# Designing a nanobody against very short patch repair endonuclease

A tyrosine on one of the target's strands lies where two nanobody loops, CDR2 and CDR3, meet. The target is very short patch repair endonuclease from Pseudomonadota. Structures and outcomes here are computed, not measured: changes in binding reflect how a structure prediction model scores each variant's interface.

Target sequence: MADIVNSAKRSKMMSGIRRENTGPEWQVRRYLHAQGFRYSLHRRDLPGRPDITLSGYRSVVFVHGCFWHAHRACKYAKLPGTRADFWREKLEGNRARDERHVQQLLEGGWRVAVVWECALKGAAASTLAELSGFLRSGHVYAEFAMNHLPKIE

Starting nanobody: QVQLVESGGGLVQAGDSLTLSCAASGRTLSGRSVGWFRQHPGKEREFVASITAGLDYTYYADSVKGRFTISRDDVKNMVYLQMNSLKPEDTAVYYCAAIRRNVIPLGPEDYDYWGQGTQVTVSS

The two are predicted to dock like this:
Amino acid sequence: MADIVNSAKRSKMMSGIRRENTGPEWQVRRYLHAQGFRYSLHRRDLPGRPDITLSGYRSVVFVHGCFWHAHRACKYAKLPGTRADFWREKLEGNRARDERHVQQLLEGGWRVAVVWECALKGAAASTLAELSGFLRSGHVYAEFAMNHLPKIE
Amino acid sequence: QVQLVESGGGLVQAGDSLTLSCAASGRTLSGRSVGWFRQHPGKEREFVASITAGLDYTYYADSVKGRFTISRDDVKNMVYLQMNSLKPEDTAVYYCAAIRRNVIPLGPEDYDYWGQGTQVTVSS
């Protein structure tokens, strides 16, 4: 019993590790590296400890899971059936903190991109190309979501 | 498709406050970022302030930080620019502009829709 449970738990952990290696943040990092961008990860001295910081472009990138960051009007951000009030409060608190951090970064002269997992699930190639375009542009904010993929026209 | 109309401009004294309004029609401003630009006589349009869709992030030109405040009301389909501590240098035609994406471009060439402008004159 205990050995079977421990083995299953270990297998799930390794499966989770593989999913994280192919997860939204990994997709973004791999693309940016392949495009020749230099960056650092999870800078502790910046508001919100952005997933990716590109100092040469004065830019930060947040790669947000839609559930955990309470993505508005998103099918991937549905509340769990149990303890809905607890999850609503927790996830809304996460969103409020995210919003404060982005605003602080913008006020501090940083350019900010927010990449939602739904954009990577639904349109990864175009999302990543548009992110590269943002980094090389003069824009100071961009948000990439399945229903709001930015285009410069 | 989105029509934008600015209002609230006029002649005021230095140190006064003024609120500009941008009313949208045809389509909602929801999902769109809105910016304010101004054009001084003989100059090109310059960025003043912007507010993003949804999350209401704001960005200001250095010349107006601390004096101007942008806000939006998506239910009323309105964007506002509160201008405090006005200076003669703020004299310009003020334009609101919108873009379909949730971005903050600083250049006027990046915006899709424009109002016709409202004159603000600040006398000494």

Numbering is sequential along each chain, not by an antibody scheme. Edits are always in the binder, and the parent is the best design so far. At the start, CDR2 touches that tyrosine, target Y141, and a neighboring helix, while CDR3 runs along target H139 to E143.

## 1. G54->S/D56->N

What happens when CDR2 gives up a glycine and a negative charge?

Result: The pair is predicted to be beneficial, and both edits enter the parent. G54's backbone hydrogen bond to target R72 disappears, as does D56's faint contact with target Q103. Neither replacement touches the target steadily, but binder R100 gains contact with target I152. Any benefit seems indirect, perhaps through loop shape or charge.

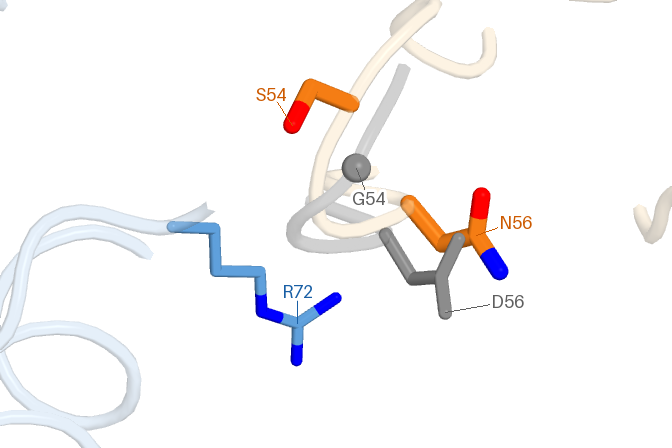
G54->S/D56->N near target R72, with old side chains gray, new ones orange and target residues blue. The close-ups each come from a single predicted structure, whose polar contacts are dashed; a bond that most other predictions lack is treated as absent in the text.

## 2. N102->F/I104->L

How does CDR3 fare with a new aromatic ring and an isomer of isoleucine?

Result: The design ranks far worse, with no reliable pose. In the parent, N102 hydrogen-bonds to target E143 through both backbone and side chain, while I104 pairs with the backbone of target V140 and Y141. Phenylalanine cannot make the side-chain bond, and leucine's different branching may fit the strand less well.

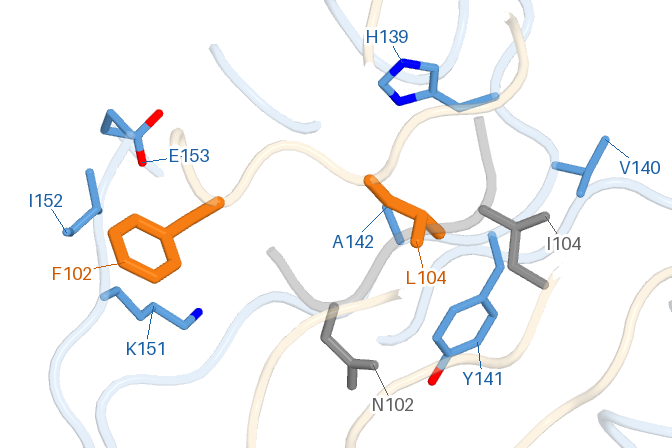
N102->F/I104->L laid onto the parent's pose, with target H139 to A142 and K151 to E153.

## 3. Y57->V/V103->Y

What if CDR2 and CDR3 trade a tyrosine and a valine?

Result: The exchange is expected to hurt. V57 still touches target V102 and Y141 but loses target E99 and L106. Y103 adds target H139 to its contact with A142. The pose shifts, and although binder S54 gains contacts, CDR3 loses a backbone bond and some packing at target V140.

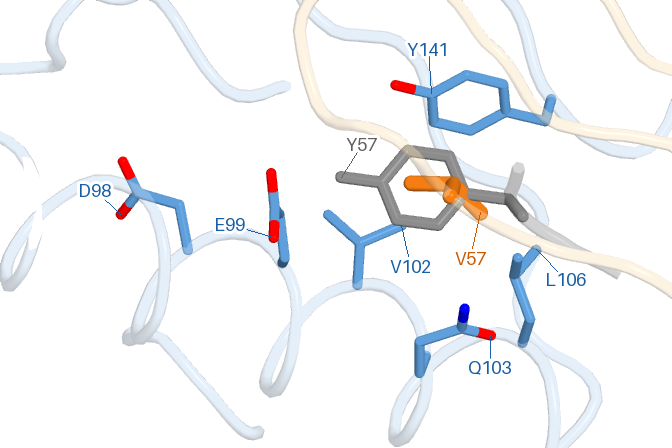
Y57->V among target E99, V102, L106 and Y141.

## 4. S33->A/T58->P/N102->S/P105->S

What follows from small residues and a relocated proline across the three CDRs?

Result: The set is predicted to be strongly deleterious, leaving the pose uncertain. S33 has no steady contact to lose, but T58's backbone bonds to target Q103, an arrangement proline could disturb. Serine also shortens N102's reach toward target E143 and loosens the loop where P105 meets target H139. The effects cannot be separated.

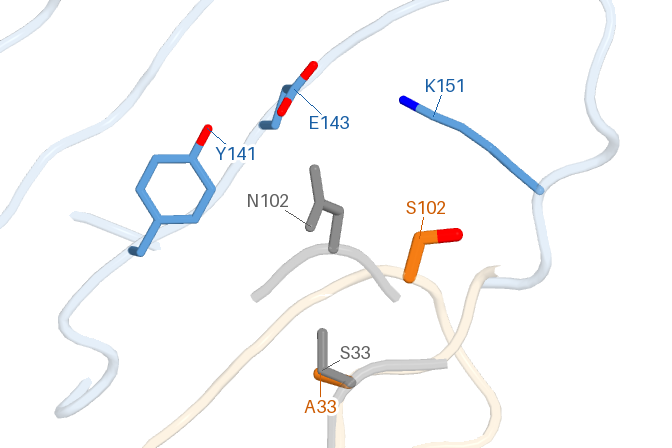
N102->S and S33->A laid onto the parent's pose, with target Y141, E143 and K151.

## 5. Y57->L/I104->D

How do a leucine in CDR2 and an aspartate in CDR3 perform?

Result: This design is far inferior by the score, and the model cannot place it confidently. Both original side chains rest against target Y141. Leucine removes a broad ring, and aspartate puts a charge beside nonpolar target V140, where shedding water is probably costly.

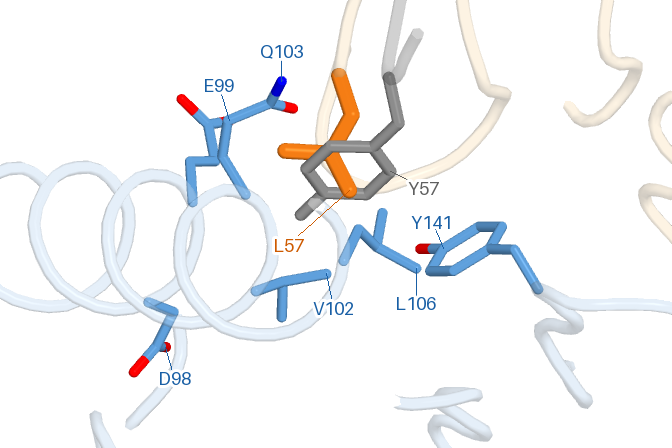
Y57->L beside target E99, V102, L106 and Y141.

## 6. Y57->F/Y59->F/R101->Q/D110->N

What does removing hydroxyls from CDR2 and charges from CDR3 do?

Result: It is expected to hurt greatly, and no dependable pose emerges. In the parent, Y57 lies between the target's helix and Y141, Y59 covers target V140, and R101 and D110 only graze target H139. These contacts do not explain so large a drop from mild edits.

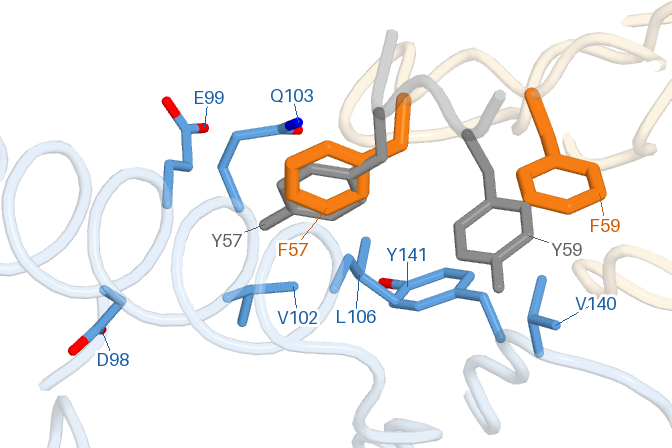
Y57->F and Y59->F near target V102, L106, V140 and Y141.

## 7. L55->E/I104->L/P105->T/L106->F

What about an acid in CDR2 alongside a reworked stretch of CDR3?

Result: The design ranks far worse and has no convincing pose. L55 contacts target R72 and E99, and a glutamate there could be repelled by the latter. The other edits reshape the segment lying against target H139 to Y141. I104->L appears again, still never alone.

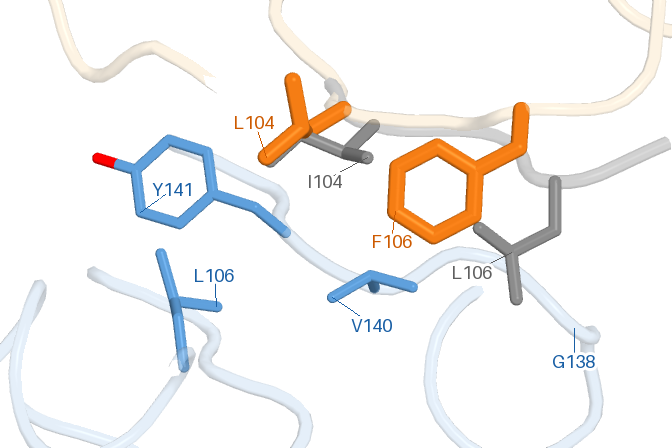
I104->L and L106->F beside target V140 and Y141.

## 8. T58->Q/L106->H

How do glutamine in CDR2 and histidine in CDR3 compare with the parent?

Result: They are predicted to be strongly deleterious, with the pose unresolved. T58 bonds to target Q103 through its backbone, which glutamine could in principle still do. Binder L106 rests on target V140, and a polar histidine may suit that greasy surface less well.

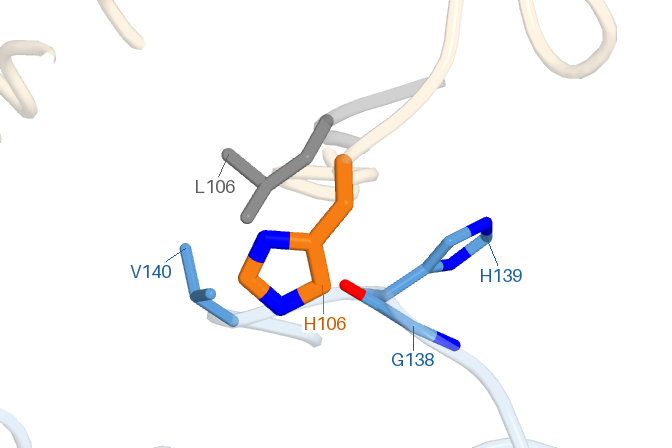
L106->H laid onto the parent's pose, with target G138, H139 and V140.

## 9. A53->W/Y57->F/T58->S/P105->Y

What comes of new rings in CDR2 and CDR3, with two side chains trimmed?

Result: The design is superior by the score and becomes the parent, with all four edits. Where A53 has no steady contact, W53 lies against target R72 and bonds to it through the backbone; tryptophan's broad face suits arginine. F57 keeps target V102, L106 and Y141 but releases E99. S58 preserves the backbone bond to target Q103, and Y105 takes over the contact with target H139.

Elsewhere, binder S54 bonds to target E143, and binder Q1 and R27 reach target E153. No single edit can take the credit, but Y57->F, also in design 6, is evidently tolerable in this company.

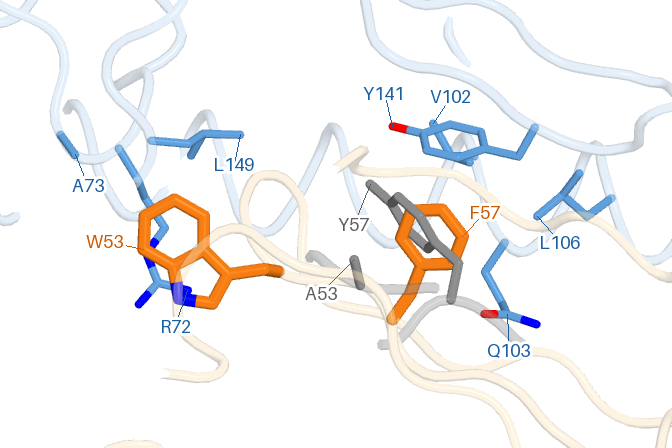
Y57->F and A53->W with target R72, V102, L106 and Y141.

## 10. T52->Q/V103->I

What happens with slightly longer side chains in CDR2 and CDR3?

Result: The pair ranks worse. T52's packing against target Y141 fades to a graze with glutamine, and I103 leaves target A142 to brush E130. The binder's Q1 hydrogen bond and R27 salt bridge to target E153 also go. The shorter originals may fit more snugly.

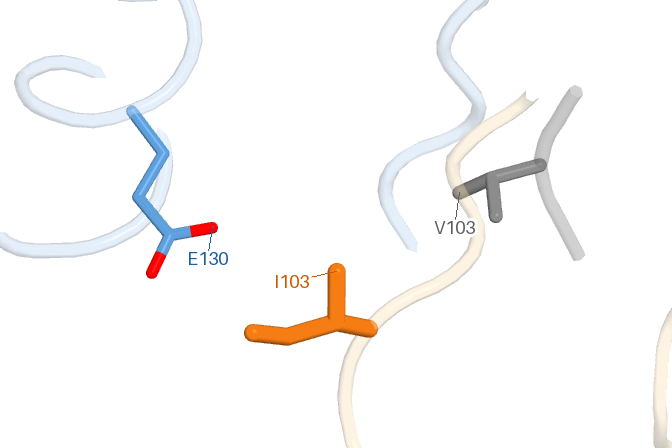
V103->I near target E130, with the parent laid onto the new pose.

## 11. N102->S/Y105->S

What do two serines do in CDR3?

Result: They are expected to hurt. S102 keeps the backbone pairing with target E143 but lacks asparagine's side-chain bond, and S105 still meets target H139, with less surface to offer. New bonds from binder S54 to target H71 and binder D110 to target H139 apparently do not compensate.

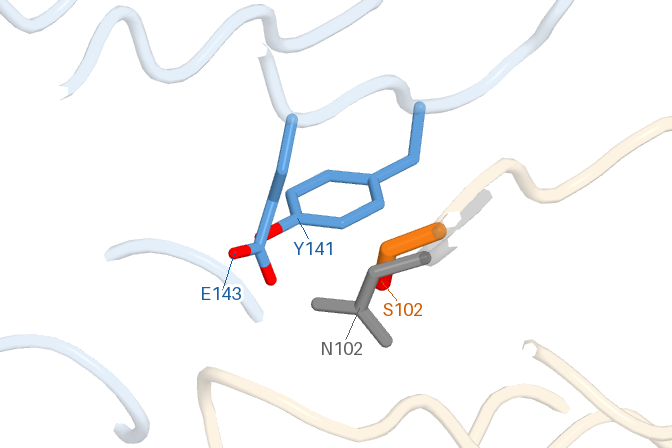
N102->S beside target Y141 and E143.

## 12. W53->L/N102->S/V103->I/Y105->S

How do those serines fare with aliphatic edits in CDR2 and CDR3?

Result: The combination is far inferior to the parent by the score. L53 abandons target R72 for H148. S102 again lacks the side-chain bond to target E143, S105 hardly reaches target H139, and I103 touches target H139 and A142. The steeper drop than in design 11 suggests a cost from W53->L, V103->I or both.

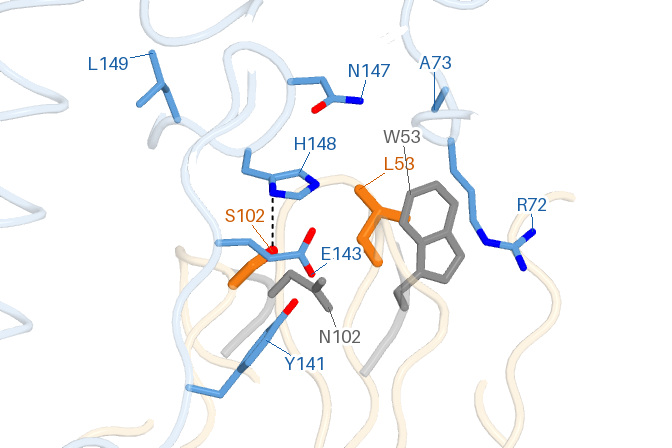
N102->S and W53->L with target R72, E143 and H148.

## 13. Y59->W/Y105->N

What if one tyrosine grows in CDR2 and another shrinks in CDR3?

Result: The prediction is strongly deleterious. W59 retains target L106 but loses V140. N105 keeps contact with target H139 and adds a hydrogen bond, yet binder L55 and N56 lose backbone bonds to target E143 and E99, respectively. The larger ring may unseat CDR2.

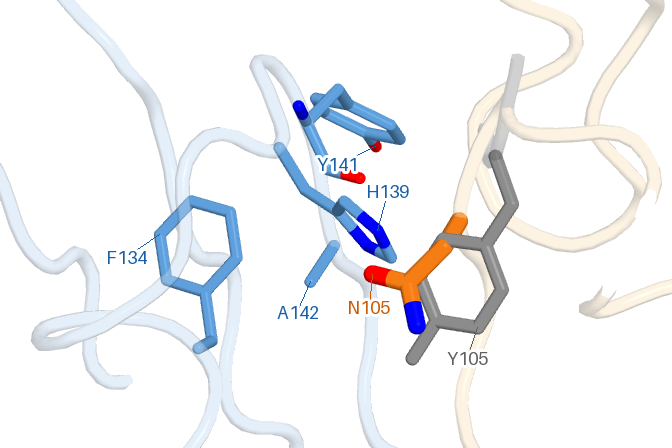
Y105->N near target H139, with the parent laid onto the new pose.

## 14. S54->Q/L55->F/N102->H/D110->Y

How does added bulk across CDR2 and CDR3 play out?

Result: It ranks far worse. Q54 trades serine's bond to target E143 for contact with target R72, which binder W53 loses. F55 gives up target W116 and a backbone bond to E143. H102 keeps its backbone pairing but loses the side-chain bond there, while Y110 settles against target H139. Weaker hydrogen bonding around target E143 is a plausible cause.

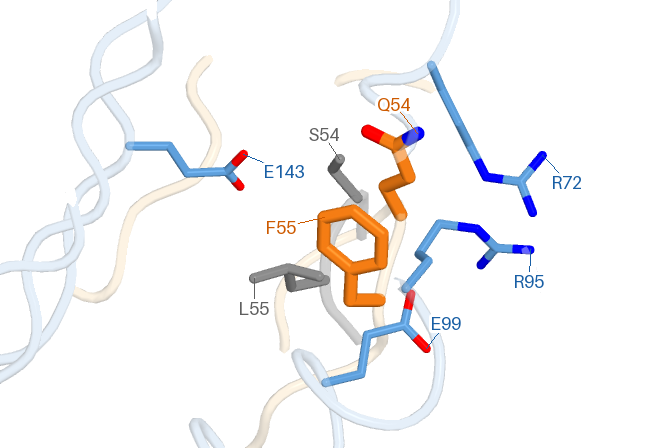
L55->F and S54->Q with target R72, R95, E99 and E143, the parent laid onto the new pose.

## 15. R32->E/S54->H/N102->R/V103->L

What follows from a charge reversal in CDR1 and larger residues in CDR2 and CDR3?

Result: These edits are expected to hurt badly. E32 loses arginine's faint touch on target P150. H54 bonds to target H71 and E143, and L103 adds target F144. R102 forms a salt bridge with target E130 but leaves E143, while binder Q1 and R27 lose bonds to target E153. The new contacts seem a poor exchange for the strand pairing.

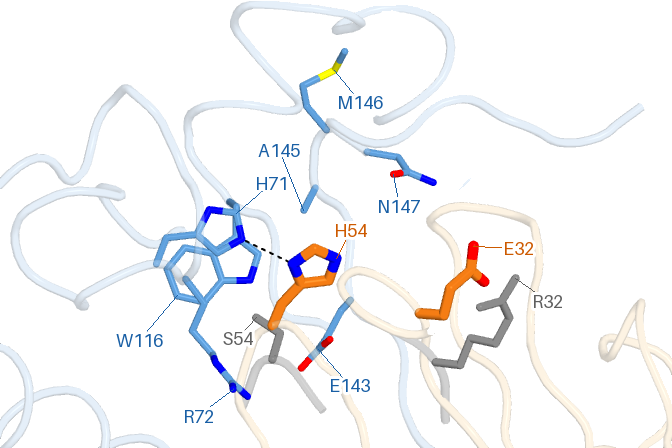
S54->H and R32->E with target H71, R72, W116 and E143.

## 16. R27->Q/S30->Y/V103->Y/I104->F

What do extra aromatics in CDR1 and CDR3 do, with one arginine removed?

Result: The design ranks far worse, and the pose moves. Q27 loses arginine's bonds to target K151 and E153, while Y30 gains contact with target A73 and P150. Y103 moves from target A142 to E130 and F144. F104 pairs with target E143 instead of V140 and Y141, suggesting that the large rings push CDR3 out of register.

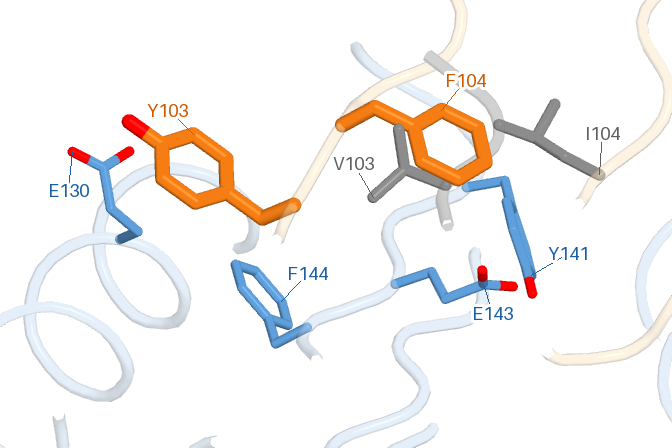
I104->F and V103->Y with target E130, Y141, E143 and F144, the parent laid onto the new pose.

## What this target wants

Design 9 is the best overall, carrying A53->W/G54->S/D56->N/Y57->F/T58->S/P105->Y. It ranks far better than the start, with a confidently predicted interface.

Final nanobody: QVQLVESGGGLVQAGDSLTLSCAASGRTLSGRSVGWFRQHPGKEREFVASITWSLNFSYYADSVKGRFTISRDDVKNMVYLQMNSLKPEDTAVYYCAAIRRNVIYLGPEDYDYWGQGTQVTVSS

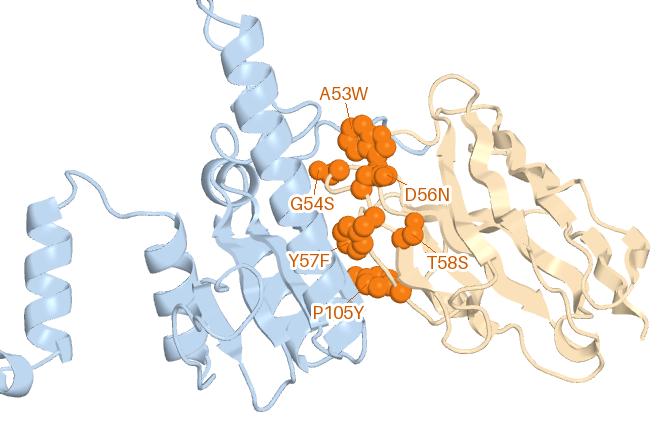
The final complex, with the target pale blue, the binder pale orange and side chains that differ from the start as orange spheres.

Edits always come in groups, so individual preferences are inferences. In CDR3, the predictions favor pairing with the target's strand: N102 bonding to target E143, compact V103 on target A142, and nonpolar I104 and L106 on target V140. Y105 suits target H139.

In CDR2, they favor W53 against target R72, small polar S54 and aliphatic L55 at target E143, and short T52 at target Y141. Aromatic F57 and Y59 cover the hydrophobic patch of target V102, L106, V140 and Y141, while S58 holds target Q103 through its backbone. In CDR1, positive R27 complements target E153.

The predictions disfavor bulk at binder positions 102 to 104, polar residues against target V140, and new peripheral contacts gained at the expense of hydrogen bonds to target E143.